Scientist: The target is an NTP pyrophosphohydrolase MazG-like domain-containing protein from bacteria.

Target sequence: MTGNEYQVLAMRTCSITEDPEAKLRHGVFGLASEAGEVSGIFQKVYQGHELDIDHVVKECGDCLWMIAEILDTLDIELEECMEMNISKLKARYPDGFEPEKSLHRKVGDV

Starting antibody Fv, numbered sequentially along its heavy (H:) and light (L:) chains: VH: QVQLQQSGPELVRPGVSVKISCKGSGYSLFFTKTHWVKQSHAESLEWIGVIFPLRGYINYNQKFKDKATMTVDISSSTAYLELARLTSEDSAIYYCARPFSRGRGLDYWGQGTLVTVSS VL: DIVMTQTPKFLLVSAGDKVTITCKASQSIRKYLTWYQQKPGQSPKLLIYYTSYRYAGVPDRFTGSGYGTDFTFTISTVQAEDLAVYFCQQNYQEPLTFGGGTKVEIK

Here is the predicted structure of the unmutated complex.
């Protein structure tokens, strides 16, 4: 399965079918909510619960669904977003992560 | 309910310009793409272009680049297609349409606007 | 531009017949193919998107398949109300392009 195939399939389950403004709000607020669910799993581990890796994977999947919804509303393919991020990472870390380069970032790096 | 309502038929002489309207209701035109499609008697369907106000994106089929101008008036929720210097080859039905999601195609269409260019 | 070649151009069939329409792209469009129905005097209506998914409210007698350059649209048991012109369309890249259409008439 490619990232773009995932995005098309994920959007078949979107209940918002007519109002793109509502779809965008749902994705933006939904992503924040689902990221909170991931955090909550690890907060329970600090409270003495066992780590449920399957639950973590499922909540990360829900984050991906919300990202796919945001990007779909903006007419951006998921793989396009991924390639833009990889291009940014390659410019900052051409040989992979090197702690010395991270500590001495150039002025204007974001 | 989503609806796209187009302006009525146009009968015009060669060399004149025409401006077709497409009023979107049930949604904001700002947050979605509006496409324009030409249907001539001798041809099937031809894509004219797309306008997406949220991204400030406009793209024309090269064939129509010097013929067509697409605009959107957000306050009236109306998209416009202007066709310049009309000839008999411009006689066709013109549609506005919108997608809702990538990979879904054009799920809402206007009723079409017949443009007839008489000599 | 991606050229969409649609065949046949015309079908005369009886109610209950199976209808098959093919669409060939001049280069790979992966699964980004849409099928429309246009009844006389009406705007096109979306039937099938992403090669094989039926749009909401579309009866299951309408099916689509394919990948890359070769695509097929089928009406398993044609009904009188299916009298229309059918178009394929690629939405892989701009400019969006349509097949030449297939007119389906019912005896």
């Amino acid at each position: 399965m490619t990232g773009n195939e995932y995005q098309v399939l994920a959007m078949r389950t979107c209940s918002i079918t007519e109002d793109p403004e509502a779809k965008l709000r749902h994705g933006v607020f939904g992503l924040a909510s689902e990221a909170g669910e991931v955090s909550g799993i690890f907060q329970k581990v600090y409270q003495g619960h066992e780590l449920d890796i399957d639950h973590v994977v499922k909540e990360c999947g829900d984050c991906l669904w919300m990202i796919a919804e945001i990007l779909d509303t903006l007419d951006i393919e998921l793989e396009e977003c991924m390639e833009m991020n990889i291009s940014k990472l390659k410019a900052r870390y051409p040989d992979g992560f090197e702690p010395e380069k991270s500590l001495h970032r150039k002025v204007g790096d974001v | 309910q989503v609806q796209l309502q187009q302006s009525g038929p146009e009968l015009v002489r060669p060399g004149v310009s025409v401006k077709i309207s497409c009023k979107g209701s049930g949604y904001s035109l700002f947050f979605t793409k509006t496409h324009w499609v030409k249907q001539s008697h001798a041809e099937s369907l031809e894509w004219i272009g797309v306008i997406f106000p949220l991204r400030g994106y406009i793209n024309y089929n090269q064939k129509f680049k010097d013929k067509a101008t697409m605009t959107v008036d957000i306050s009236s929720s109306t998209a416009y297609l202007e066709l310049a210097r009309l000839t008999s080859e411009d006689s066709a039905i013109y549609y506005c349409a919108r997608p809702f999601s990538r990979g879904r195609g054009l799920d809402y269409w206007g009723q079409g606007t017949l443009v007839t260019v008489s000599s | 531009d991606i050229v969409m070649t649609q065949t046949p151009k015309f079908l005369l069939v009886s109610a209950g017949d199976k209808v098959t329409i093919t669409c060939k792209a001049s280069q790979s469009i992966r699964k980004y193919l849409t099928w429309y129905q246009q009844k006389p005097g009406q705007s096109p209506k979306l039937l099938i998107y992403y090669t094989s998914y039926r749009y909401a409210g579309v009866p299951d007698r309408f099916t689509g398949s394919g990948y890359g350059t070769d695509f097929t649209f089928t009406i398993s048991t044609v009904q009188a109300e299916d009298l229309a012109v059918y178009f394929c369309q690629q939405n892989y890249q701009e400019p969006l392009t349509f097949g030449g259409g297939t007119k389906v008439e019912i005896k």

Colleague: Every structure and outcome here is a computed prediction, with no experimental confirmation.

Scientist: In CDR-H3, H:R102 forms salt bridges with the target's D75 and E77, and its backbone hydrogen-bonds to D72. Should H:R102L be avoided?

Colleague: Not necessarily; it's predicted to be neutral, so the start remains the running best. Leucine keeps the backbone bond and packs against D72, D75, I76 and E77. That packing may offset the lost salt bridges.

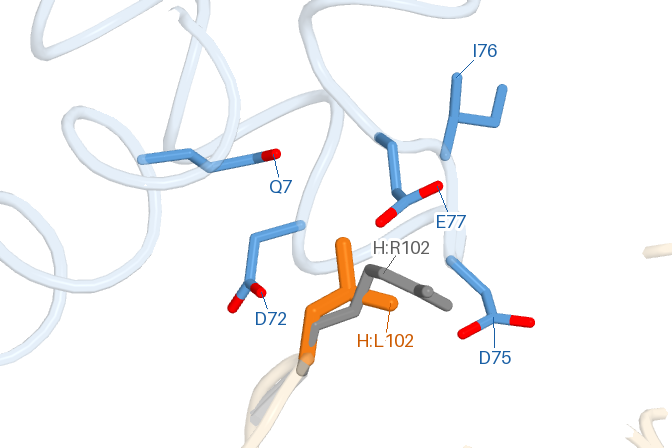
H:R102L beside target D72, D75, I76 and E77, with the old side chain gray, the new one orange and target residues blue. Each close-up shows one of several predicted models, with close polar atoms joined by dashes; only those that persist from model to model count as bonds in the text.

Scientist: H:R104 hydrogen-bonds to the backbone of target M11, while L:Y53 in CDR-L2 rests on L9 and R12. Does the H:R104W/L:Y53M variant lose affinity?

Colleague: No, predicted affinity is preserved, though the pair isn't kept. Tryptophan lies against M11 and R12, and methionine covers the same residues as the tyrosine. This helix seems to accept nonpolar packing, but the swaps could mask each other.

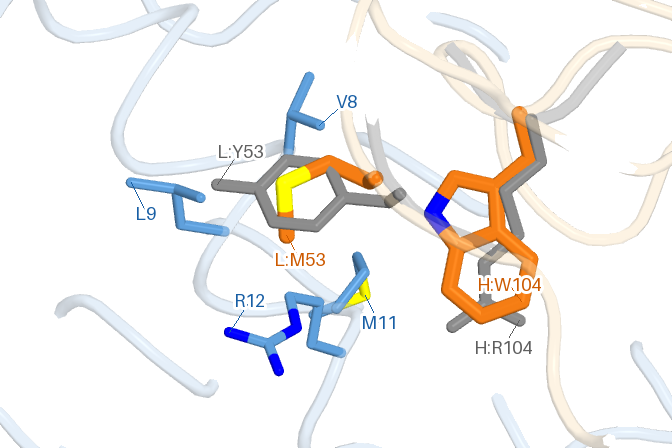
H:R104W/L:Y53M with target V8, L9, M11 and R12.

Scientist: Does L:Y53W alone, a bigger ring over L9 and R12, improve binding?

Colleague: No, it's roughly neutral in the prediction. Tryptophan also reaches target V8, but L:Y32 loses its hydrogen bond to E77. Extra surface here apparently buys little, so tyrosine stays.

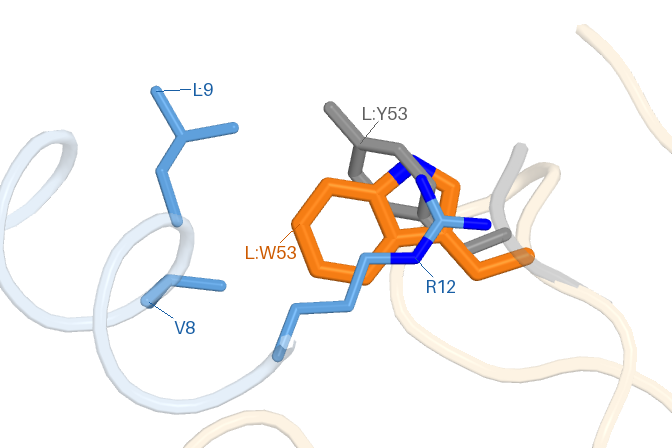
L:Y53W with target V8, L9 and R12.

Scientist: H:L54 in CDR-H2 packs against target L74. Describe the binding consequence of H:L54N.

Colleague: Decline. The predicted loss is large. Asparagine only grazes L74, and neighboring H:R55 loses its bond to that residue's backbone. A polar amide is probably a poor substitute in a leucine-to-leucine contact.

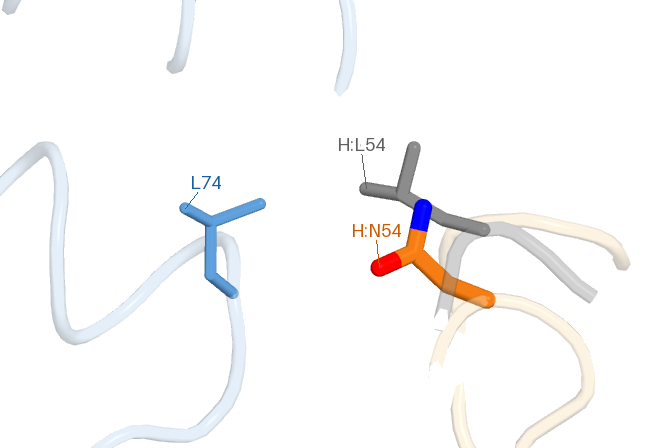
H:L54N with target L74.

Scientist: Back to H:R102 and its salt bridges with D75 and E77. Can H:R102T be regarded as beneficial?

Colleague: No, it's predicted to be inconsequential and isn't adopted. Threonine retains the backbone bond to D72, adds hydrogen bonds to that residue and touches E77. Arginine, leucine and threonine all share the backbone bond, which may matter more than charge.

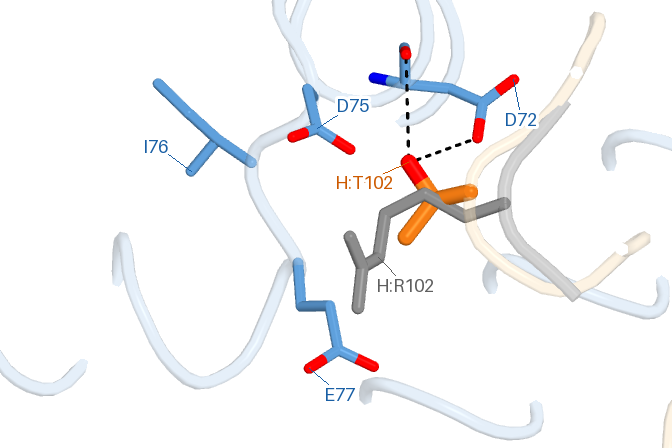
H:R102T with target D72, D75, I76 and E77.

Scientist: H:L29 in CDR-H1 has no steady target contact, and H:S101 in CDR-H3 hydrogen-bonds to D72. What would you anticipate from H:L29I/H:S101H?

Colleague: A predicted improvement, making this the running best. Isoleucine still makes no steady contact, while histidine nestles against target M11, C14 and K23 and hydrogen-bonds to K23. Its polar ring plausibly fills space that serine can't, though neither swap is isolated for credit.

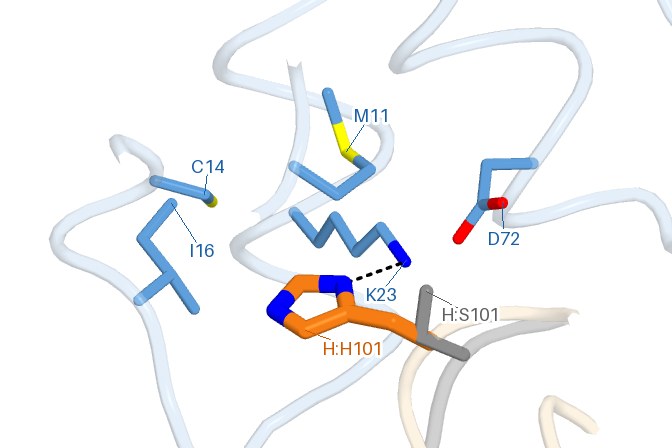
H:S101H with target M11, C14, I16, K23 and D72.

Scientist: H:F52 in CDR-H2 lies against target L74 and D75, and L:Y50 in CDR-L2 against V8. Should H:F52Q/L:Y50E be avoided?

Colleague: Yes, predicted binding drops sharply. The complex has no reliable modelled arrangement, so I can't describe new contacts. Replacing two aromatic rings with polar side chains may leave hydrophobic target residues uncovered, but either swap could be responsible.

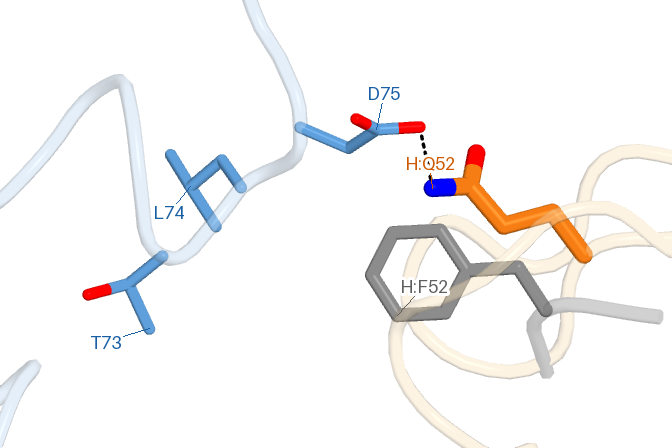
H:F52Q with target T73, L74 and D75.

Scientist: H:G103 in CDR-H3 makes no lasting contact with the target. Does the H:G103A variant lose affinity?

Colleague: No, it gains predicted affinity and becomes the running best. The new methyl group meets target V8, and H:Y27 and H:T32 pick up contacts with P20, although H:R104 loses its bond to M11. Alanine likely fills a small hydrophobic gap and may also stiffen the loop.

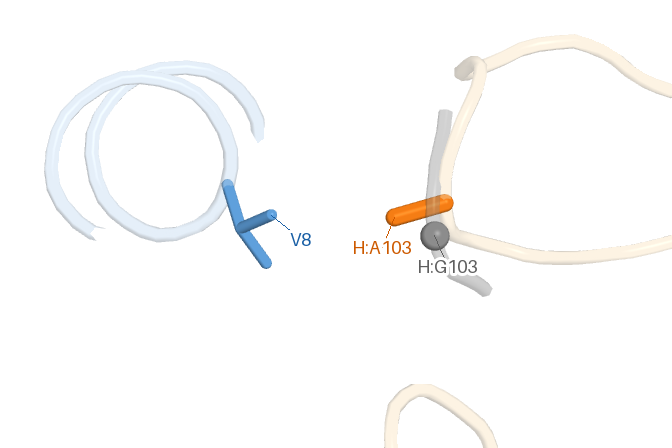
H:G103A with target V8.

Scientist: H:K33 in CDR-H1 packs against target D75 and forms a salt bridge with it. Does H:K33Y improve binding?

Colleague: No, it makes predicted binding much worse. Tyrosine still touches D75 and hydrogen-bonds to it, but the charge pair is gone and H:F52 loses contact with D75. Unlike H:102, this position seems to need the positive charge, or to lack room for a ring.

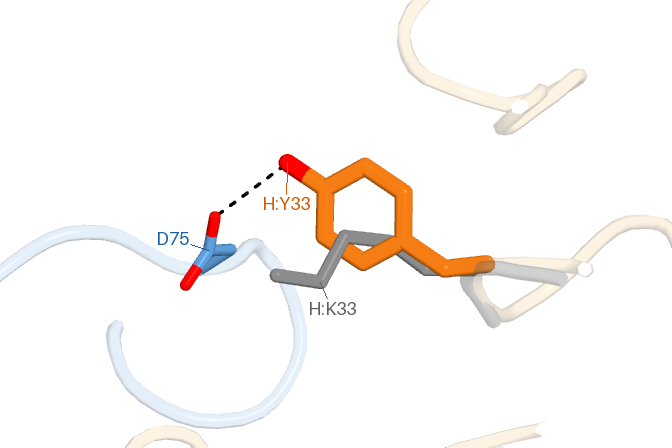
H:K33Y with target D75.

Scientist: H:F100 in CDR-H3 spreads over target I16 through P20 and K23, with a backbone bond to K23. Framework residue L:Y49 hydrogen-bonds to R12. What follows from H:F100M/L:Y49K?

Colleague: Decline, and a steep one in the prediction. Methionine keeps the backbone bond but packs only against T17, while lysine has no steady contact. A positive charge near R12 could be unfavorable, though this pair alone can't assign blame.

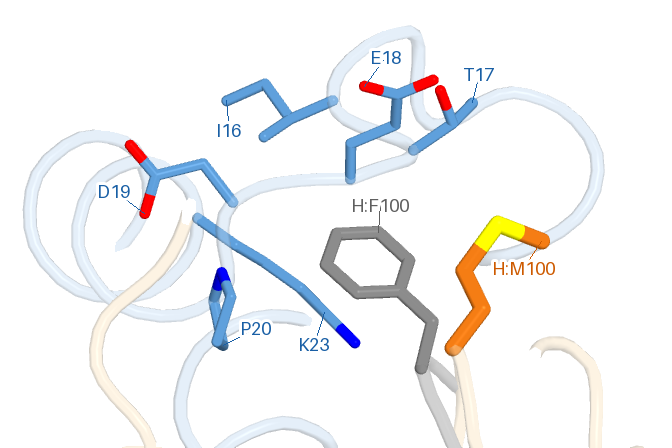
H:F100M with target I16 through P20 and K23.

Scientist: H:R98 in CDR-H3 hydrogen-bonds to the backbone of target E18, and L:Y53 now covers V8, L9 and R12. Can H:R98E/L:Y53K be regarded as beneficial?

Colleague: No, it's predicted to be detrimental. Glutamate loses the bond, and lysine touches only R12. Each swap brings a charge near a like one, glutamate by E18 and lysine by R12, so either or both may contribute.

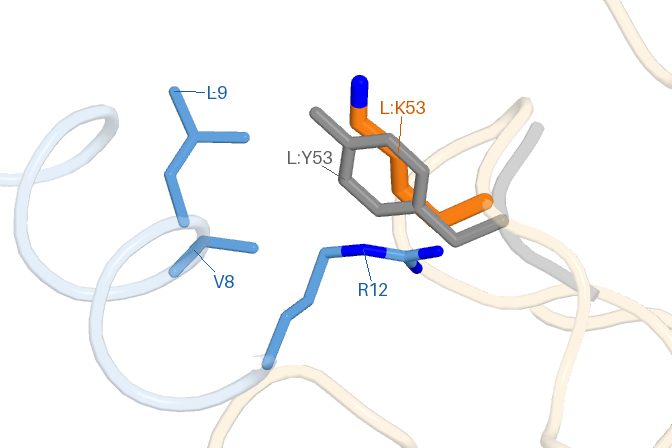
L:Y53K with target V8, L9 and R12.

Scientist: H:Y108, at the end of CDR-H3, hydrogen-bonds to the backbone of target T17. What would you anticipate from H:Y108N?

Colleague: Essentially no change in predicted binding, so the running best stands. The shorter asparagine makes no steady contact, suggesting that this hydrogen bond contributes little.

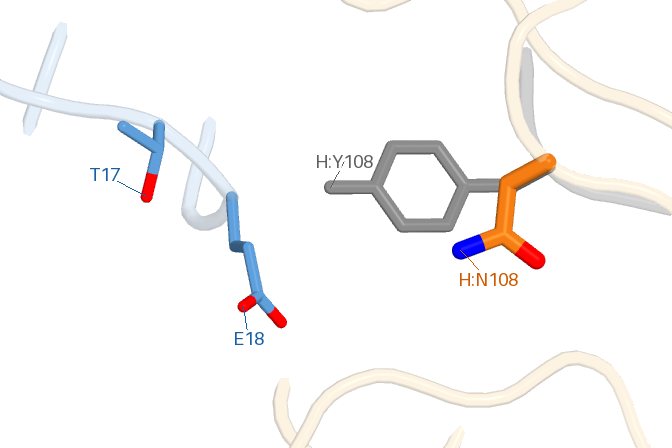
H:Y108N with target T17 and E18.

Scientist: H:F100 still spans target I16 through P20 and K23. Should H:F100V be avoided?

Colleague: No, it boosts predicted binding and is carried forward as the running best. Valine packs only against T17 and keeps the backbone bond to K23, while H:H101 gains a bond to the backbone of C14. Perhaps the compact side chain lets its neighbor settle better. Methionine makes the same direct contacts, so losing the ring's packing doesn't explain that earlier decline. Suspicion shifts toward L:Y49K, without clearing methionine.

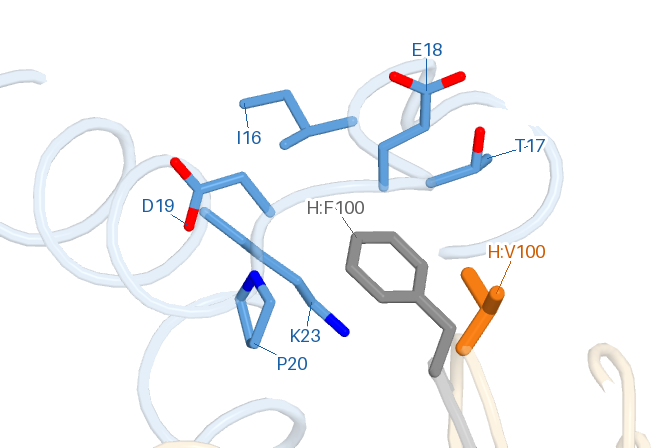
H:F100V with target I16 through P20 and K23.

Scientist: H:R55 in CDR-H2 hydrogen-bonds to the backbone of target L74 and D75. Does the H:R55A variant lose affinity?

Colleague: Yes, predicted affinity falls heavily. Alanine makes no steady contact, H:F52 loses D75, and H:H101 loses its bond to C14's backbone. Arginine's long reach and hydrogen-bond donors probably anchor the antibody where this target helix ends.

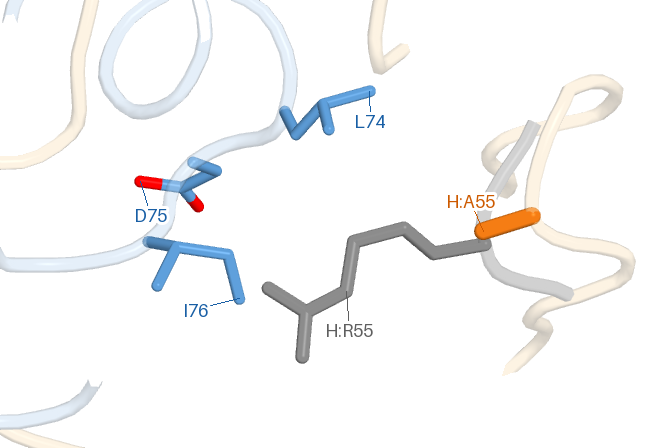
H:R55A with target L74, D75 and I76.

Scientist: L:Y53 currently sits on target L9 and R12. Does L:Y53L improve binding?

Colleague: No, it's roughly neutral in the prediction, and tyrosine stays. Leucine touches only R12, so the L9 contact looks dispensable. Lysine's similar loss of packing is therefore unlikely to explain the H:R98E/L:Y53K decline.

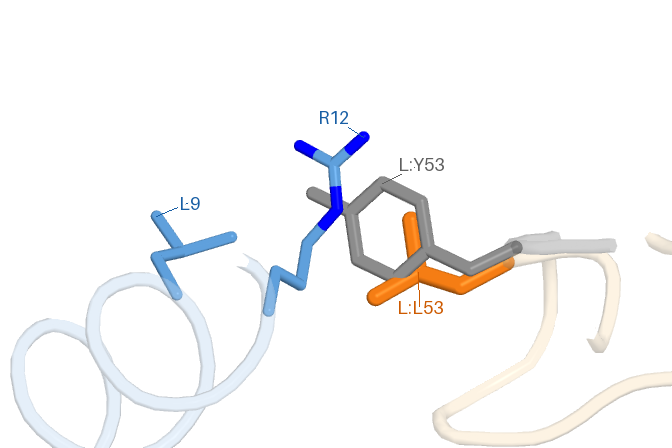
L:Y53L with target L9 and R12.

Scientist: Which design is best overall?

Colleague: The one carrying H:L29I/H:F100V/H:S101H/H:G103A. It is predicted to bind far better than the start, with a confidently modelled interface.

Final sequence: VH: QVQLQQSGPELVRPGVSVKISCKGSGYSIFFTKTHWVKQSHAESLEWIGVIFPLRGYINYNQKFKDKATMTVDISSSTAYLELARLTSEDSAIYYCARPVHRARGLDYWGQGTLVTVSS VL: DIVMTQTPKFLLVSAGDKVTITCKASQSIRKYLTWYQQKPGQSPKLLIYYTSYRYAGVPDRFTGSGYGTDFTFTISTVQAEDLAVYFCQQNYQEPLTFGGGTKVEIK

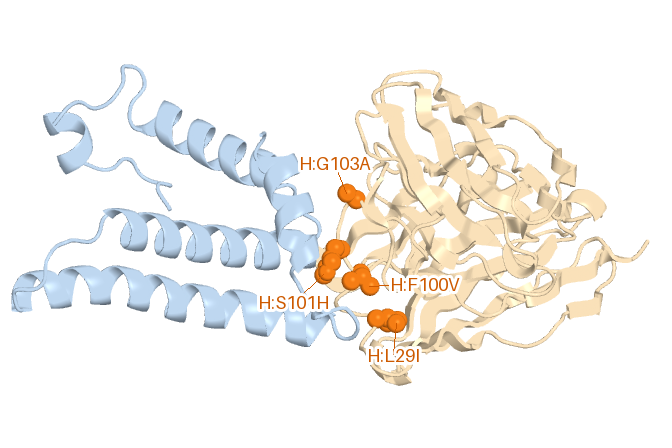
The whole final complex, with the target pale blue, the binder pale orange and side chains that differ from the start as orange spheres.

Scientist: So what does this target want from a binder?

Colleague: The predictions favor a firm hold on its L74 and D75: a hydrophobic leucine at H:54, a positive lysine at H:33 and an arginine at H:55 that reaches the backbone. In CDR-H3, they favor compact valine at H:100 by T17 and alanine at H:103 against V8. Histidine at H:101 appears to suit M11, C14 and K23, though it arrives together with H:L29I.

H:102 tolerates charged, polar or nonpolar side chains, L:53 accepts several nonpolar ones, and H:108 can do without its ring. The predictions disfavor a small polar residue at H:54, tyrosine at H:33 and truncation at H:55. On evidence from paired swaps only, they also favor keeping H:F52, H:R98, L:Y49 and L:Y50, and avoiding like charges beside target R12 and E18.